Student: The target is a DUF6916 domain-containing protein from Azospirillaceae: MLDIVTRDMFFPHLDKKWVLEDGGGGYLELTLVKADPMHRTKIALVQRMPFLLIFRGPSDKIANEGTYNLSHPIVGTIEGVNVVPTMDLMDPDYPGARYYQVIFC

The starting nanobody, numbered sequentially along its chain, is: EVQLQASGGGLVQAGGSLRLSCAASGRNASKRAMAWFRQAPGKEREFVTAISHSGLISSYTDSVKGRFTISRDNAKNTVYLEMNSLKPEDTAVYYCATSDSSNISSVDREDDVAYWGQGTQVTVSS

Predicted structure:
């Protein structure tokens, strides 16, 4: 499942709400703010062009690094996604927001 | 059928730190969302923080964000509250709480709580 996930599944849904679920009663709404290709060097051979997702979350909830189910109403649910907290993007319209990265290799 | 025992309160100077513990026992203790509430003198009990049964997702009231951290150790059926940069307005009796559900939203309102622990007093002097 994760090996067939591509950047193009996410890019049309920039600025849309996505949901993380931790499988243990935790639930978090996020906004997808980046879906960028990660250009690999020509030395490495991979089955899929790697890409980076950045999500913005609310200031009052924290998702720790871990494995989650990630869902969107149109895309559906992607299970077993590793999510890692990352640096604040310092957007003045979203003070105190928390940011999360997901990397698909 | 769930018993909650809070401990770790005390007197601390402003800017100081304390760590509260809440030991849970009883049916499915490790499968429940857990929360901390607090009650200052003359005020209603208010939500402070909650954690999902997995420990991965937590939530915080605005006044404690960045200063308080909730965590849990399901092998010990214990929830912790690390309180840093304490202020006099954090002075309260702190209560741990849980519900009949693993859902984190089942413990963020006093009316949804199923079981309360004894309180532990936290006093922050200026």

All structures and outcomes here are computed predictions of the interface, not measurements. What does Ala114→Asn do in the binder?

Tutor: This mutant ranks higher and becomes the parent sequence. Position 114 lies in CDR3, and neither alanine nor asparagine keeps a steady contact with the target, so the contacts don't explain the gain.

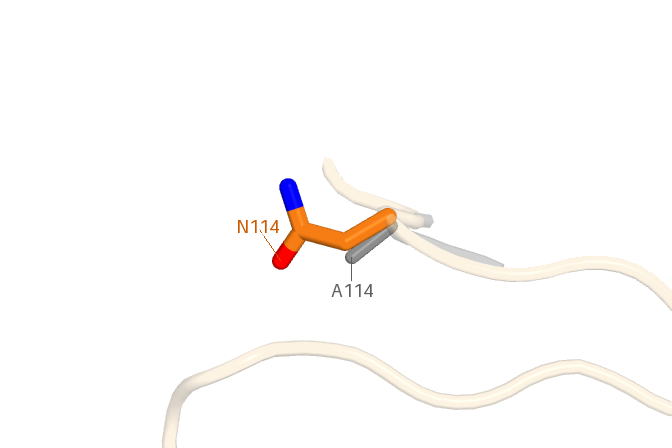
Ala114→Asn, with the old side chain gray and the new one orange; target residues, blue in close-ups, are too distant to appear. Throughout, dashed lines are the polar contacts of just the one model drawn; a bond that most other predictions lack is treated as absent in the text.

Student: What about Gly55→Tyr/Ile104→Val?

Tutor: It ranks far lower. Both backbone hydrogen bonds survive, from CDR2 position 55 to target Asn64 and from CDR3 position 104 to target Gly25. However, the shorter valine loses isoleucine's packing against target Gly26 and Tyr27. Tyrosine may also strain a loop suited to flexible glycine, so either replacement could be responsible.

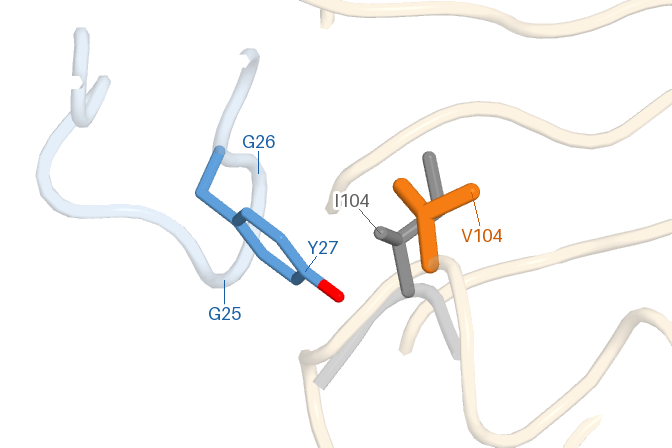
Ile104→Val beside target Gly25, Gly26 and Tyr27.

Student: And Ser52→Arg/Ile57→Val, both in CDR2?

Tutor: That pair ranks far lower, with no reliable placement on the target. In the parent sequence, Ser52 hydrogen-bonds to target Asp22, while Ile57 nestles among target Asp22, Gly26, Tyr27, Ala63 and Tyr68. Arginine may be too bulky despite its complementary charge, and valine may underfill the space.

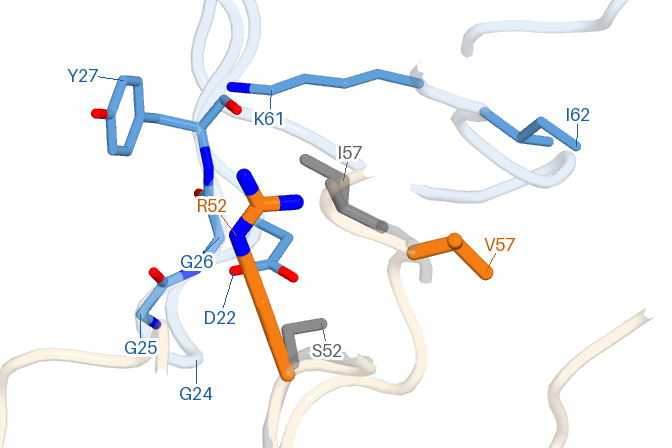
Ser52→Arg/Ile57→Val overlaid on the parent's pose, near target Asp22, Gly26 and Tyr27.

Student: How does Leu56→Trp/Ser59→Val fare?

Tutor: It ranks far lower. Binder Leu56 normally rests against target Asp22 and Tyr68, and binder Ser59 against target Lys61. The mutant's position is too uncertain to read new contacts, though a large indole or a branched valine could disturb that CDR2 packing.

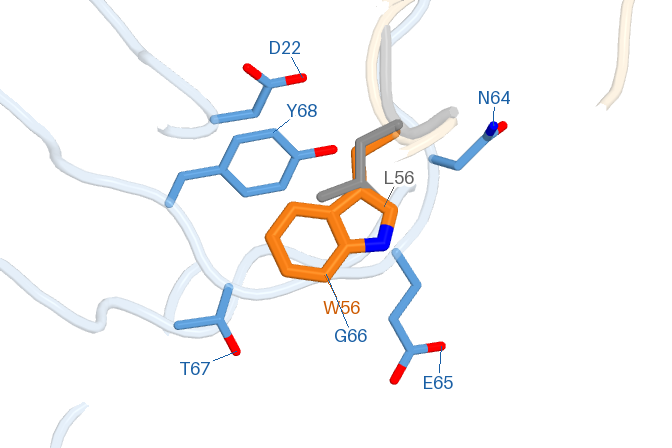
Leu56→Trp with target Asp22, Asn64, Tyr68 and their neighbours.

Student: What happens with Leu56→Lys/Ser58→Tyr?

Tutor: This also ranks far lower, and no dependable complex emerges. In the parent sequence, positions 56 and 58 pair backbone to backbone with target Asn64 and Ile62. Such bonds don't require particular side chains, but added charge and bulk might keep the backbones from lining up.

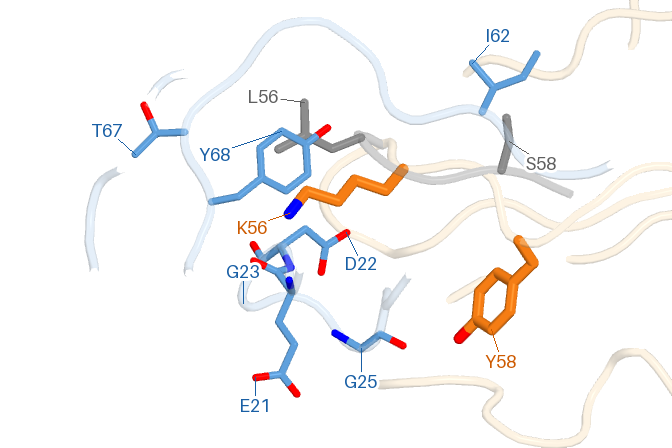
Leu56→Lys/Ser58→Tyr laid onto the parent's pose, near target Asp22, Ile62 and Tyr68.

Student: And Ser52→Leu/Ser58→Glu/Ile104→Tyr?

Tutor: The mutant ranks far lower, with its binding mode unresolved. Leucine lacks the hydroxyl that bonds to target Asp22, glutamate adds charge beside the paired backbones, and tyrosine puts a large ring where isoleucine meets target Gly26 and Tyr27. Any of these might contribute.

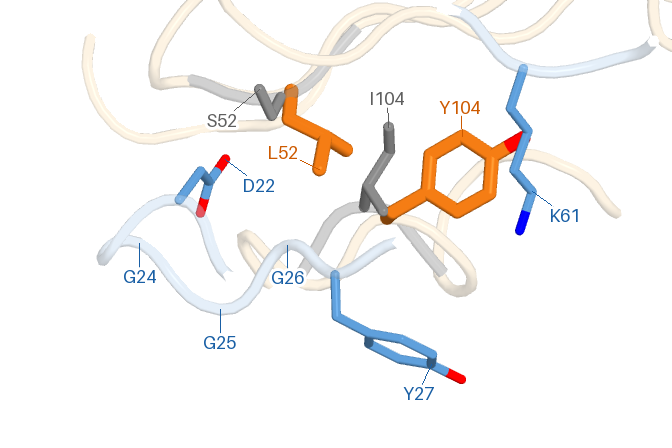
Ser52→Leu and Ile104→Tyr near target Asp22, Gly25, Gly26 and Tyr27.

Student: What of Ser52→Arg/Ser58→Trp/Ser59→Gln?

Tutor: Again it ranks far lower. The three binder serines contact target Asp22, Ile62 and Lys61, respectively, and each gives way to something larger. Crowding is plausible, but there is no trustworthy arrangement to confirm it.

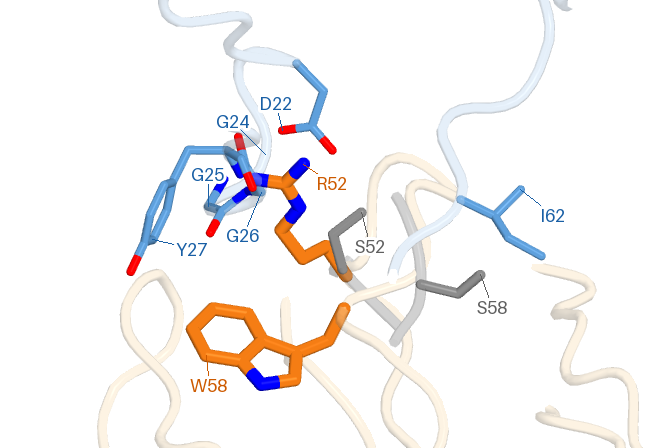
Ser52→Arg and Ser58→Trp superimposed on the parent's pose, near target Asp22, Tyr27 and Ile62.

Student: How about Ser52→Asp/His53→Leu/Ser54→Asn?

Tutor: It ranks far lower and cannot be placed with confidence. In the parent sequence, Ser52 and Ser54 both hydrogen-bond to target Asp22, while His53 lies against target Gly24 and bonds to its backbone. Aspartate would confront target Asp22 with another negative charge, although its effect isn't isolated here.

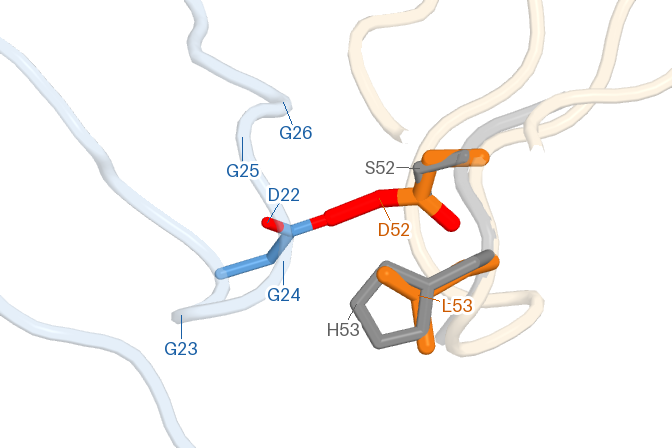
Ser52→Asp and His53→Leu beside the target loop from Asp22 to Gly26.

Student: Where does Ser52→His/Leu56→Tyr rank?

Tutor: Far lower, with no settled position on the target. Both replacements bring rings to sites that touch target Asp22 in the parent sequence. They might disrupt the serine's hydrogen bond or the leucine's fit against target Tyr68.

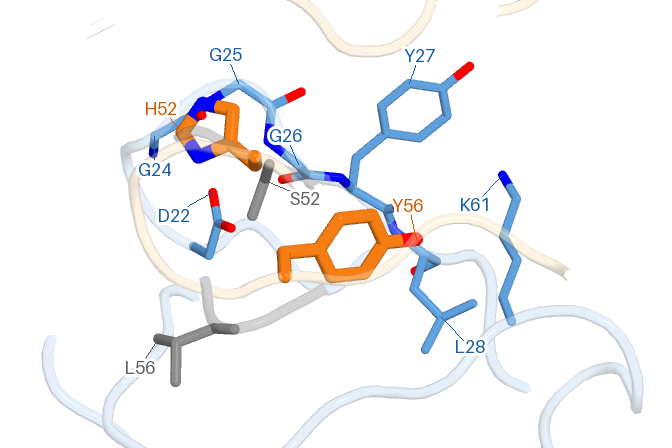
Ser52→His/Leu56→Tyr overlaid on the parent's pose, near target Asp22, Gly26 and Tyr27.

Student: What does Ser54→Gly/Ser58→Thr/Asn103→Asp do?

Tutor: This combination ranks far lower. Glycine loses the hydrogen bond to target Asp22. Threonine keeps the backbone bond to target Ile62 and adds a bond to target Asn64, while CDR3 position 103 still only grazes the target. Nearby contacts shift: binder Gly55 loses its bond to target Asn64 as binder Leu56 gains one, and binder Ile57 trades target Tyr27 for Lys61. The additions apparently don't offset the losses.

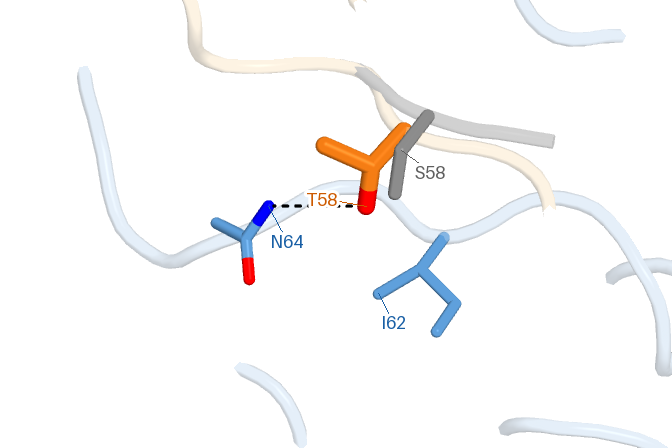
Ser58→Thr beside target Ile62 and Asn64.

Student: And Asn103→Leu/Ile104→Leu, both in CDR3?

Tutor: This pair ranks higher, and both replacements join the parent sequence. Binder Leu103 only brushes target Gly25. Binder Leu104 keeps the backbone bond to target Gly25 and the packing against Gly26, though no longer against Tyr27. No new contact accounts for the gain.

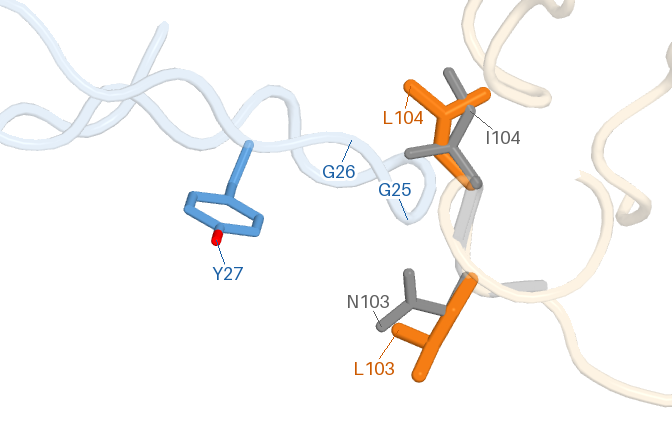
Asn103→Leu/Ile104→Leu next to target Gly25, Gly26 and Tyr27.

Student: How does His53→Ser/Ser105→Glu/Asp108→Tyr compare?

Tutor: It ranks higher and becomes the new parent sequence. Serine retains histidine's contacts with target Gly24 and adds a hydrogen bond to that residue's backbone. In CDR3, positions 105 and 108 go from no steady contact to a salt bridge between Glu105 and target Lys61, with Tyr108 skimming the same lysine. Binder Ile57 also meets that lysine, while framework Asp62 comes near the like-charged target Asp60. The new polar bonds plausibly help, but no replacement can be credited alone.

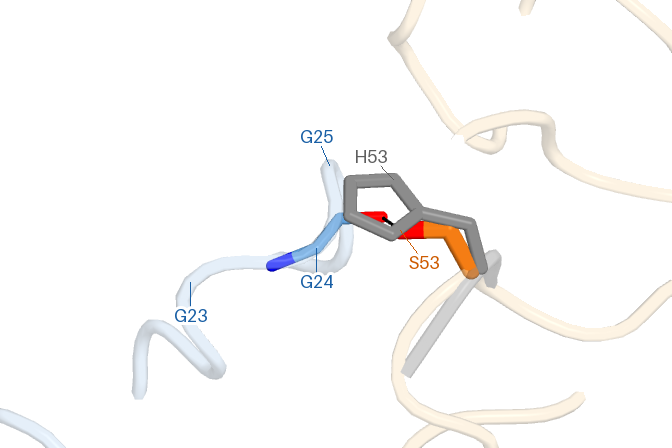
His53→Ser beside target Gly23, Gly24 and Gly25.

Student: What about Ser53→Asp/Ser58→Gly?

Tutor: That mutant ranks lower. Aspartate trades the contacts with target Gly24 for a bond to the backbone of target Gly25, and sits close to target Asp22, which may repel it. Glycine keeps the backbone bond to target Ile62 but could loosen the strand. Binder Ser59 loses its packing against target Lys61, although binder Ser54 and Glu105 gain packing against target Asp22 and Tyr27, respectively.

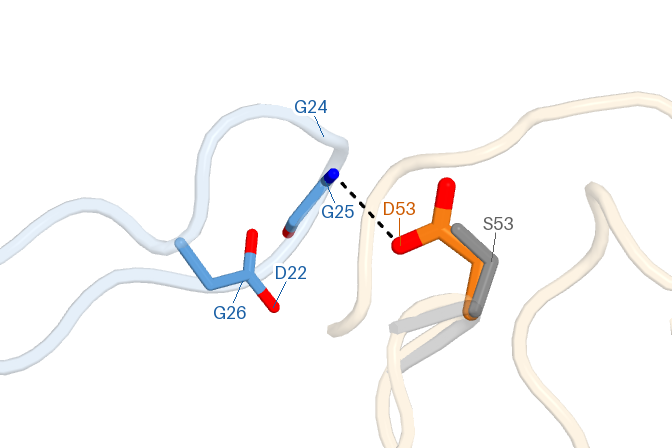
Ser53→Asp near target Asp22, Gly24, Gly25 and Gly26.

Student: And Ser54→Ile/Ser59→Arg/Leu103→Ile?

Tutor: Together they rank lower. Arginine gains a salt bridge to target Asp60, binder Leu56 reaches target Gly66, and position 103 stays peripheral. Binder Ile54 leans on target Asp22 and Gly24 but cannot make serine's hydrogen bond, and binder Ser53 loses its packing against target Gly24. Those losses may outweigh the salt bridge.

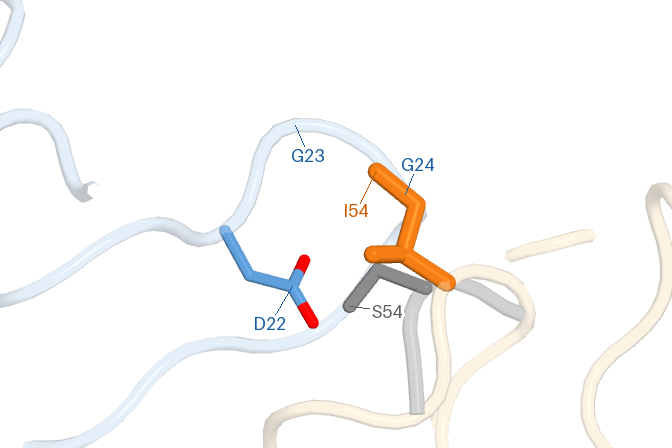
Ser54→Ile beside target Asp22, Gly23 and Gly24.

Student: What does Leu103→Met do?

Tutor: The rank is essentially unchanged, so the parent sequence keeps leucine. Methionine settles against target Tyr27, which leucine only grazes, but that contact seems to add little.

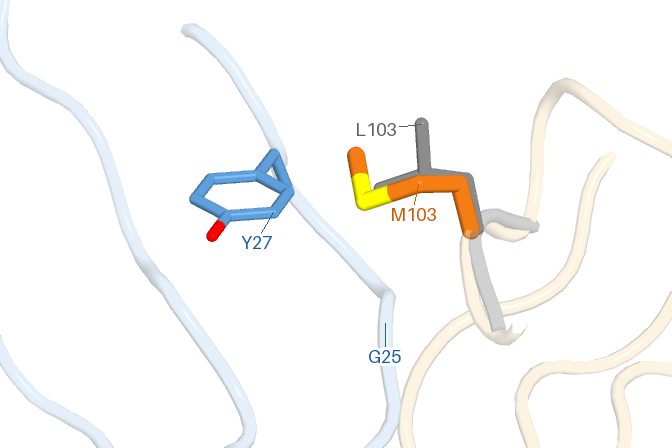
Leu103→Met with target Gly25 and Tyr27.

Student: And Ser54→Glu?

Tutor: It ranks lower. Glutamate lies against target Asp22 without serine's hydrogen bond, and binder Ser53 loses both its backbone pairing and its packing with target Gly24. This single replacement suggests that a small hydroxyl suits the site better than a longer, acidic side chain.

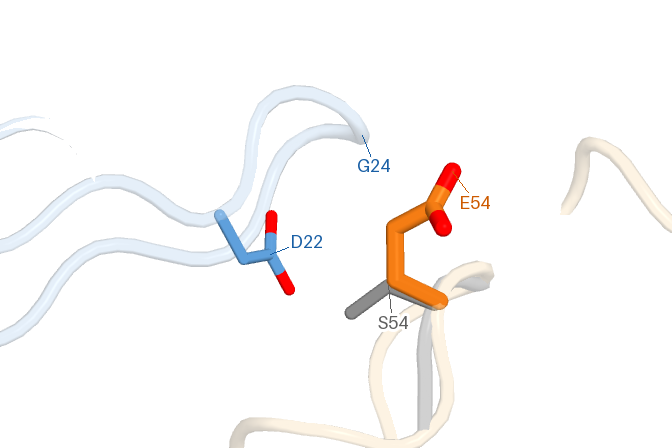
Ser54→Glu next to target Asp22 and Gly24.

Student: Which design is best overall?

Tutor: The one carrying His53→Ser/Asn103→Leu/Ile104→Leu/Ser105→Glu/Asp108→Tyr/Ala114→Asn ranks far higher than the start and has a confidently predicted interface. Its sequence is: EVQLQASGGGLVQAGGSLRLSCAASGRNASKRAMAWFRQAPGKEREFVTAISSSGLISSYTDSVKGRFTISRDNAKNTVYLEMNSLKPEDTAVYYCATSDSSLLESVYREDDVNYWGQGTQVTVSS

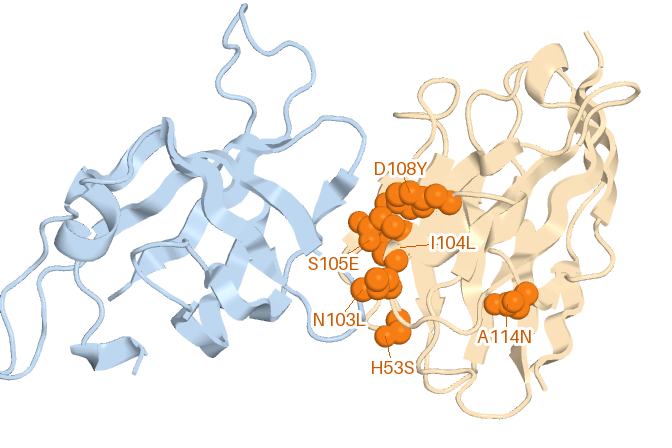
The whole final complex, with the target pale blue, the binder pale orange and side chains that differ from the start as orange spheres.

Student: What does this target want from a binder?

Tutor: The predictions favor an interface built around CDR2. The backbones of binder Leu56, Ser58 and framework Tyr60 pair with target Asn64, Ile62 and Asp60, supported by a bond from framework Lys65 to target Ser59. Small serines at binder positions 52 to 54 bond to target Asp22 and Gly24, while aliphatic Leu56 and Ile57 supply packing around target Tyr68. In CDR3, the predictions favor leucine or isoleucine at 104 against the target's glycine-rich loop, and probably glutamate at 105 facing target Lys61.

They disfavor losing the hydroxyls or adding negative charge beside target Asp22. Bulky replacements in CDR2 also fare poorly, though that evidence comes mostly from combined changes.